# Editing a minibinder against carbon monoxide dehydrogenase

The target is a carbon monoxide dehydrogenase from Actinomycetota, or possibly one domain of it.

Target sequence: MRWPMAAHRVEAQRDILAEVVEVWSVLTDLDRTPKVFRSVERVERVSGQGYDVGVAWIEDRRLFGRTETETLMITLTDPPRRAVHESQSAGTRYRTEYSLHPLSLGTRLRVEFSADAGATSAARRVAWAVFGKLGAKAARMALEDDLEDIAKAVESRADR

Starting binder, 63 residues in three helices: ELGYARAFAIGAIKLWLAEISDSDDEELKELLREYLKKFENADTEEDFERILEEFVERYFELQ

In silico complex, binder last:
Amino acid sequence: MRWPMAAHRVEAQRDILAEVVEVWSVLTDLDRTPKVFRSVERVERVSGQGYDVGVAWIEDRRLFGRTETETLMITLTDPPRRAVHESQSAGTRYRTEYSLHPLSLGTRLRVEFSADAGATSAARRVAWAVFGKLGAKAARMALEDDLEDIAKAVESRADR
Amino acid sequence: ELGYARAFAIGAIKLWLAEISDSDDEELKELLREYLKKFENADTEEDFERILEEFVERYFELQ
Repeated sequence: MRWPMAAHRVEAQRDILAEVVEVWSVLTDLDRTPKVFRSVERVERVSGQGYDVGVAWIEDRRLFGRTETETLMITLTDPPRRAVHESQSAGTRYRTEYSLHPLSLGTRLRVEFSADAGATSAARRVAWAVFGKLGAKAARMALEDDLEDIAKAVESRADR
Repeated sequence: ELGYARAFAIGAIKLWLAEISDSDDEELKELLREYLKKFENADTEEDFERILEEFVERYFELQ
């Protein structure tokens, strides 16, 4: 049974004035993420090149005043429409899914972030319940910043 | 490594303190400020888990 809380799944979206392939190009250029995302300080590839299933990297992000480190892996890609990144740290599995939908003028980029406690400590489950909506809100704020950064990077290239 | 777990805890507490900034609940505010510092200084999974357990116990005692 899934843990039925908003904090376990959050999503955000943004309409970007650019073609799907242009948005995809910015989204999947892992080596440029420190230049595109305000919160990403460093990316170090640990497996693979380009952007394919099995590619993995260490990513340092500054979130809420602290730098946090995750190792992420691409577990699904359906260019130029869909990609999934997964990671696991401190007993929690994380999944980030991007989907791109063409619009009559531009692209809708949607991101869904989820956390699965799995076989984790009872304290972690209780704390997650206590933090509840505020944890989800904090996560959504970080996702919205990411979408804004992608949009700015893409739209500035396409701005004529 | 701690990954996103510390960030979620810190982010949630900061938002919580902002939400209750005008309230009279000084005991909760003090608890949140104390644990904000503790989470900010947690550098290992073991320390994070211990701090998390302590926070949960203290929070429910306050209730």

The target's site combines a largely nonpolar helical surface, including V126, V130, F131 and L134, with strands that mix L63, Y94 and F113 with the charged R66, E68 and E70. All structures and outcomes here are computed rather than measured, and real binding may differ.

Each mutant makes edits to the incumbent, the best binder so far.

## 1. A9I, I51F and L62M

Problem: Binder A9, in the first helix, grazes target F131, while I51 and L62, in the binder's third helix, make no lasting contact. Could A9I, I51F and L62M weaken the interaction?

Solution: Unlikely; they are predicted to strengthen it, and all three are carried forward. Binder I9 now rests against target F131. The larger side chain may cover that ring better, though the other edits could help without touching the target.

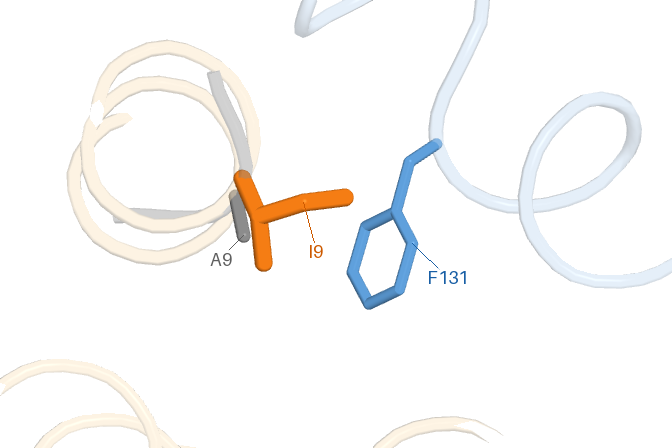
A9I beside target F131, with the old side chain gray, the new one orange and the target blue. Throughout, dashed lines are the polar contacts of just the one model drawn; the text counts only contacts that most of the models share.

## 2. K14L and W16I

Problem: In the binder's first helix, K14 hydrogen-bonds to the backbone of target F64, and W16 covers target V130, F131 and L134. How do K14L and W16I change affinity?

Solution: They probably lower it sharply, by prediction, so the incumbent stays. L14 touches target F64 without the hydrogen bond, and I16 misses target V130. Either loss could matter.

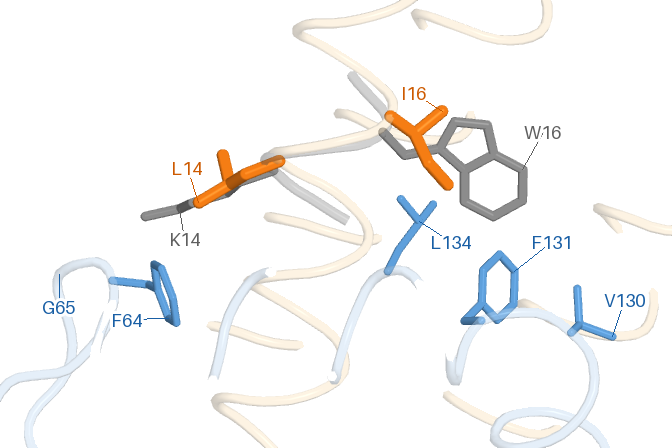
K14L and W16I with target F64, V130, F131 and L134.

## 3. G3R and R6S

Problem: Binder G3, in the opening loop, skims the target strands, and R6 forms a salt bridge with target E68. If we make G3R and R6S, do we lose affinity?

Solution: Yes, predicted affinity falls steeply. R3 lies against target E68 and S6 hydrogen-bonds to it, but the salt bridge disappears, as do backbone hydrogen bonds to target E70 and Y94. Losing flexible glycine may unsettle this end of the binder.

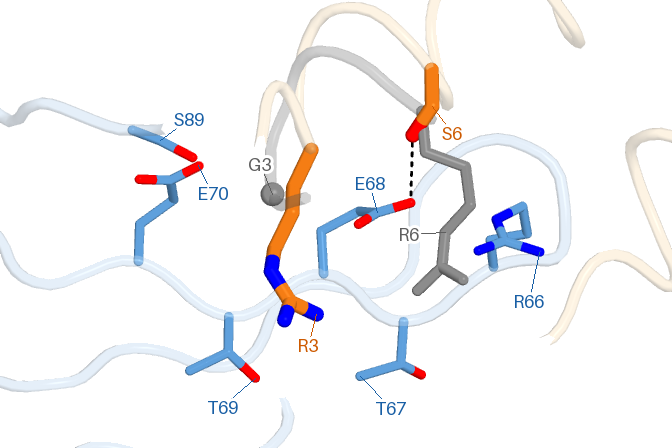
G3R and R6S with target R66, E68 and E70.

## 4. Y4L and K14D

Problem: Binder Y4 nestles among target L63, E70, Y94 and F113, while K14 bonds to the backbone of target F64. Evaluate the effect of Y4L and K14D on affinity.

Solution: Computed affinity decreases greatly. L4 no longer reaches target L63, and D14 gives up the hydrogen bond. Both replacements may be too short, and aspartate's charged side chain cannot donate that bond.

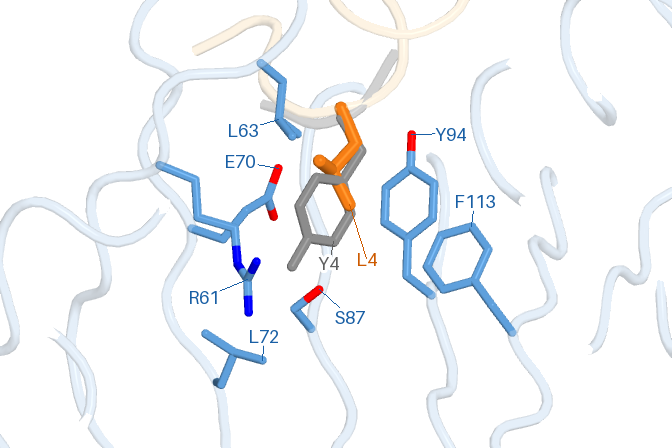
Y4L with target L63, E70, Y94 and F113.

## 5. F8L and I9F

Problem: Binder F8 contacts target Y94, F113 and A139, and I9 meets target F131. Briefly, what is the expected effect of F8L and I9F on binding?

Solution: They are expected to diminish it. L8 touches target W128 and A139, while F9 spreads over target A127, W128 and F131. The new ring apparently fails to compensate for the one removed.

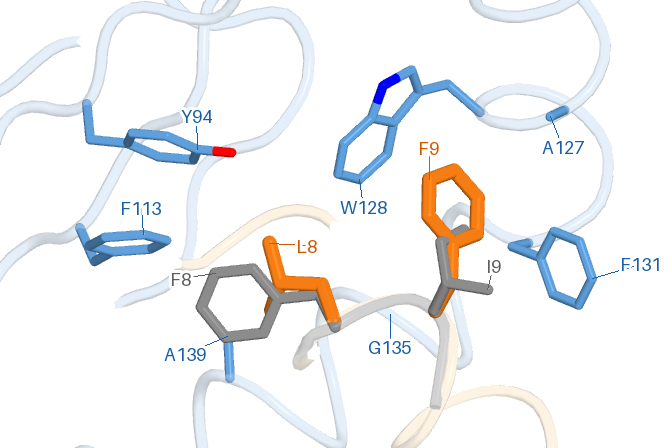
F8L and I9F with target Y94, F113, W128 and F131.

## 6. L52I and E53M

Problem: In the binder's third helix, L52 only brushes target R124, A127 and F131, and E53 leans on target A123. Are L52I and E53M neutral for binding?

Solution: No, they are predicted to be beneficial, and this mutant becomes the incumbent. I52 settles against target A127, and M53 spans target A123 and V126. This nonpolar patch plausibly suits methionine better than glutamate, although the edits cannot be judged separately.

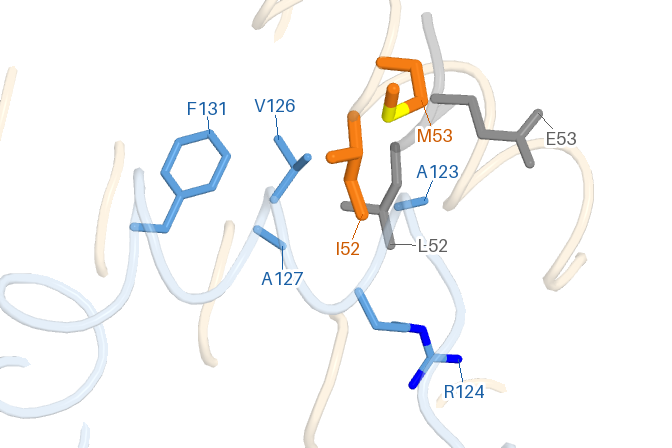
L52I and E53M with target A123, V126 and A127.

## 7. I10V and V56A

Problem: Binder I10 now only grazes target F64 and R66, while V56, in the third helix, contacts target V126. Could I10V and V56A weaken the interaction?

Solution: Unlikely; the modelled interaction strengthens, and both edits join the incumbent. Neither smaller residue touches much, but binder F8, I52 and F55 gain contact with target F131, V126 and V130, respectively. Trimming may let these residues seat more closely.

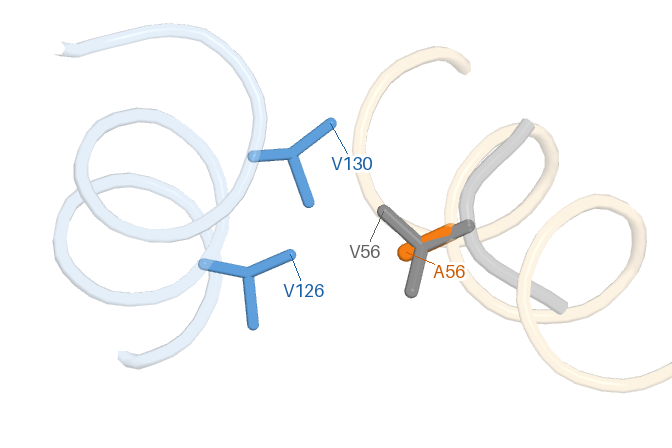
V56A with target V126 and V130.

## 8. E1P and E19M

Problem: Binder E1, at the chain's start, hardly meets target S89 and A90, and E19 skirts target L134 and K137. How do E1P and E19M change affinity?

Solution: They leave predicted affinity about unchanged, so neither is kept. P1 remains peripheral, and M19 rests on target L134. Extra packing at this rim seems to offer little.

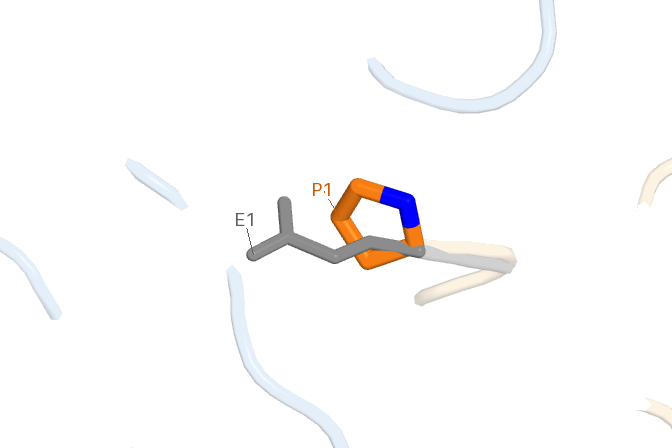
E1P, with no target residue near enough to draw.

## 9. L15E, F55Y and A56R

Problem: Binder L15 lies against target K137, A138 and M141, F55 covers target V130 and F131, and A56 sits near target V126. If we make L15E, F55Y and A56R, do we lose affinity?

Solution: Yes, a large loss is predicted. E15 gains a salt bridge with target K137 but leaves A138. Y55 keeps the old contacts and R56 reaches target V126, while binder F60 loses target V130. Charged groups in these nonpolar surroundings may cost more than the bridge returns.

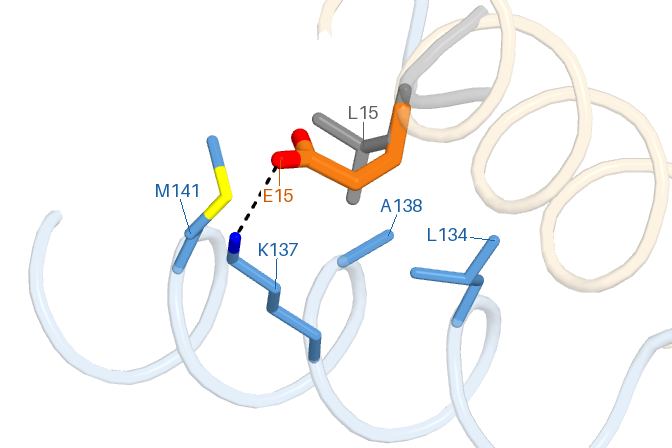
L15E with target L134, K137, A138 and M141.

## 10. A12S and A56V

Problem: Binder A12 fits against target F131 and L134, and A56 lightly touches target V126 and V130. Evaluate the effect of A12S and A56V on affinity.

Solution: Predicted affinity decreases. S12 adds hydrogen bonds to the target backbone at F131 and G135. V56 regains target V126, but binder I52, F55 and F60 lose packing nearby. This echoes mutant 7 in reverse, suggesting that valine props the third helix away.

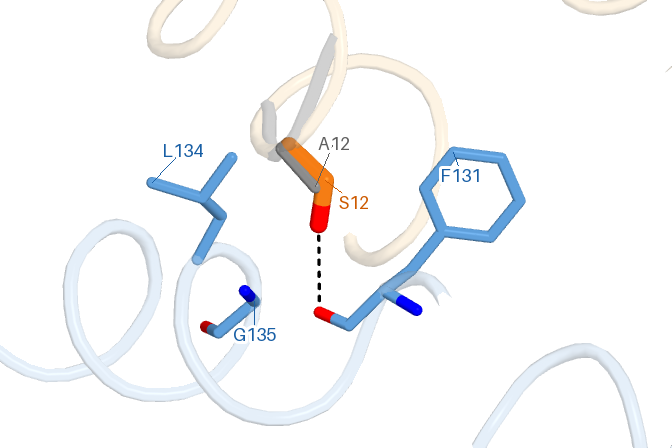
A12S with target F131, L134 and G135.

## 11. F55L and A56G

Problem: Binder F55 lies across target V130 and F131, with A56 at that patch's edge. In short, what should we expect of F55L and A56G?

Solution: They are expected to diminish binding substantially. L55 retains only target F131, G56 makes scant contact, and binder F8 shifts off target W128, F131 and G132. The lost ring may matter, and glycine may loosen the helix.

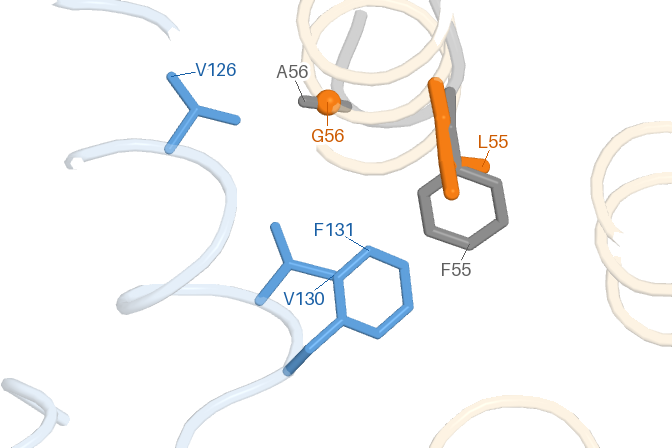
F55L and A56G with target V126, V130 and F131.

## 12. Y4N, A5L and F8Y

Problem: Binder Y4 sits on the target strands, A5 makes a backbone hydrogen bond to target Y94, and F8 now meets target W128, F131, G132 and G135. Are Y4N, A5L and F8Y neutral together?

Solution: No, they are predicted to be detrimental. N4 adds a hydrogen bond to target E70 but loses target L63 and F113. L5 reaches target R124, and Y8 bonds to the backbone of target G132 while leaving F131. Polar contacts seem a poor substitute for the lost packing.

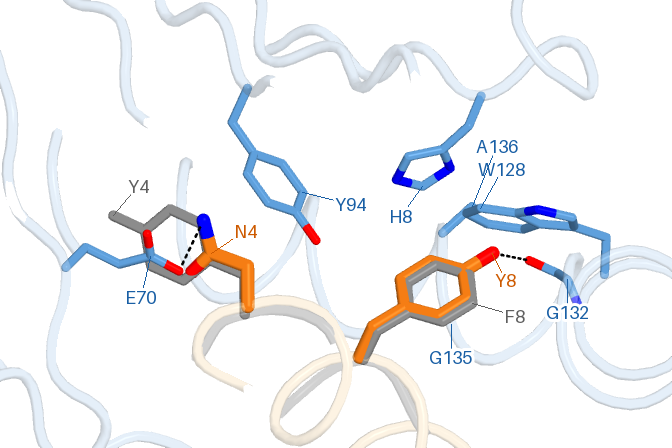
Y4N and F8Y with target E70, Y94, W128 and G132.

## 13. G3F and Y4F

Problem: Binder G3 skims the target strands, where Y4 packs and makes a backbone hydrogen bond to target E70. Could G3F and Y4F weaken the interaction?

Solution: Yes, they are predicted to weaken it severely. F3 takes over target L63 and E70, leaving F4 with target Y94 and F113, and backbone hydrogen bonds to target E70 and Y94 vanish. The added ring may displace its neighbour, so the missing hydroxyl need not be the cause.

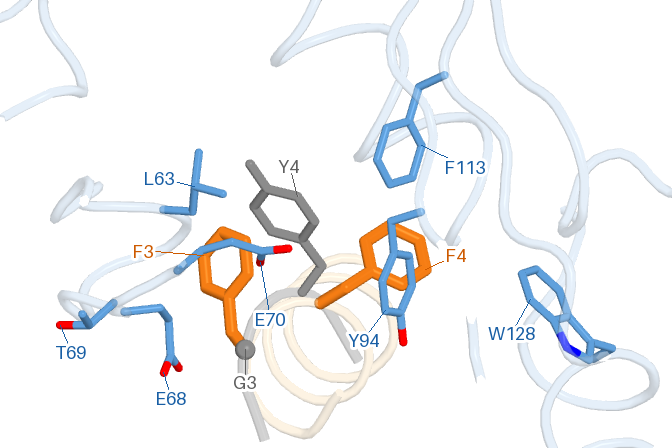
G3F and Y4F with target L63, E70, Y94 and F113.

## 14. Y4W and A7V

Problem: Binder Y4 and A7 share target L63, with Y4 also touching target E70, Y94 and F113. How do Y4W and A7V change affinity?

Solution: They lower the computed affinity. W4 loses target L63, while V7 touches both it and target F64. The larger side chains may crowd each other.

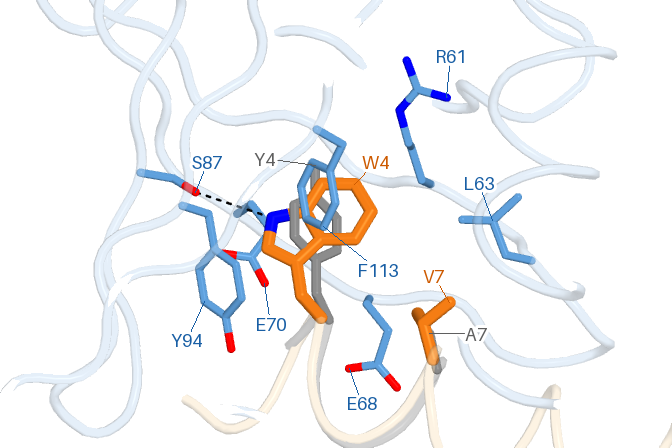
Y4W and A7V with target L63, E70, Y94 and F113.

## 15. E49D and I52A

Problem: Binder E49 hydrogen-bonds to target S121 and pairs with target R124, while I52 contacts target A123, V126 and A127. If we make E49D and I52A, do we lose affinity?

Solution: Yes, modelled affinity falls. D49 keeps the salt bridge but drops the hydrogen bond, and A52 scarcely reaches the target. Side-chain length probably matters here.

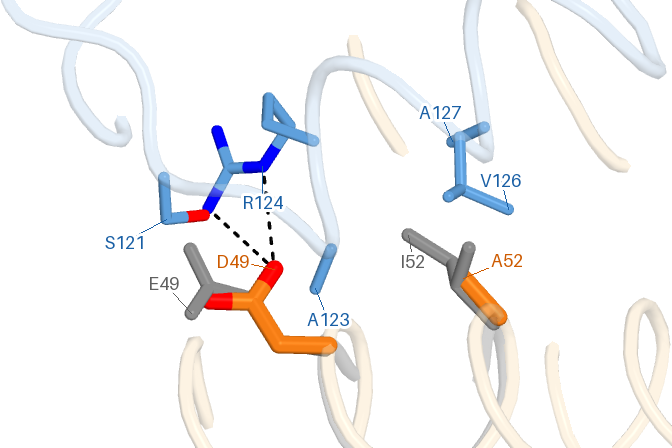
E49D and I52A with target S121, R124, V126 and A127.

## 16. R6W and W16T

Problem: Binder R6 pairs with target E68 and lies against target R66, and W16 covers target V130, F131 and L134. Evaluate the effect of R6W and W16T on affinity.

Solution: Predicted affinity decreases sharply. Both new residues make only glancing contact. Losing the salt bridge and the broad aromatic cover likely loosens the first helix at both ends.

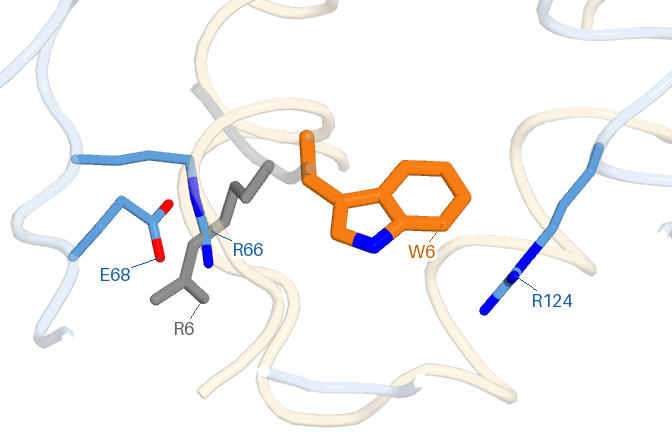
R6W with target R66, E68 and R124.

## 17. I9H and G11W

Problem: Binder I9 rests on target F131, and G11 lies close to target F64 and A138. What, briefly, is the expected effect of I9H and G11W?

Solution: They are expected to diminish binding greatly. The mutant cannot be placed reliably on the target, so contacts offer no explanation. Tryptophan may simply not fit where glycine does.

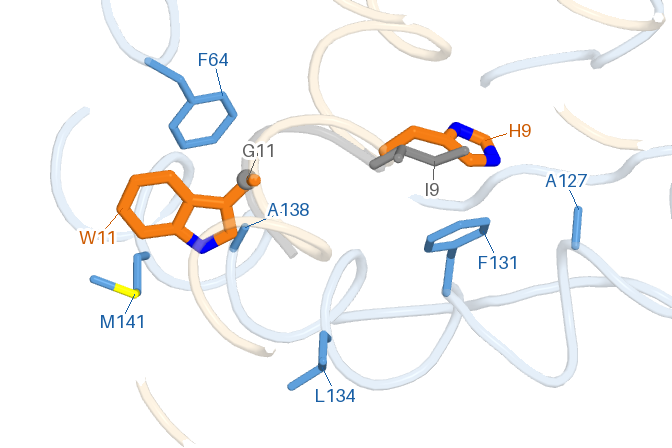
I9H and G11W with target F64, F131 and A138.

## 18. Y4N, W16F and E45D

Problem: Binder Y4 engages the target strands and W16 the helical surface, while E45 touches target A90 and pairs with target R124. Are Y4N, W16F and E45D neutral for binding?

Solution: No, they are predicted to be highly detrimental, and the incumbent stays. N4 loses target L63 and F113, F16 keeps only target L134, and D45 loses the salt bridge. Any of these shortenings could contribute.

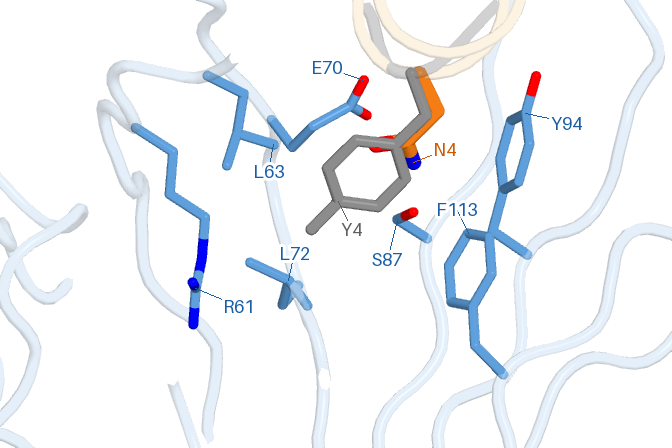
Y4N with target L63, E70, Y94 and F113.

## What this target wants

The best design is mutant 7, predicted to bind far better than the start. It carries A9I, I10V, I51F, L52I, E53M, V56A and L62M.

Final sequence: ELGYARAFIVGAIKLWLAEISDSDDEELKELLREYLKKFENADTEEDFERFIMEFAERYFEMQ

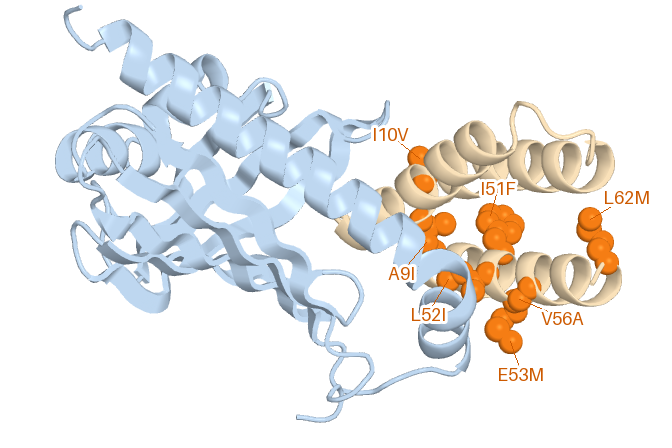
The final complex, with the target pale blue, the binder pale orange and the changed side chains as orange spheres.

Because edits always come in groups, preferences at single positions are inferences. The predictions favor nonpolar cover of the target's helical surface, especially around F131. The binder supplies it with aromatic F8, W16 and F55, aliphatic I9, I13, L15 and I52, and flexible M53. Alanine at binder positions 12 and 56 appears to allow a close fit.

Near the target strands, they favor binder G3 beside Y4, with R6 pairing with target E68 and K14 bonding to the backbone of target F64. Binder E45 and E49 provide negative charge for target R124.

They disfavor bulk at binder positions 3, 11 and 56, smaller side chains at 4, 16 and 55, and new polar contacts bought at the expense of nonpolar packing.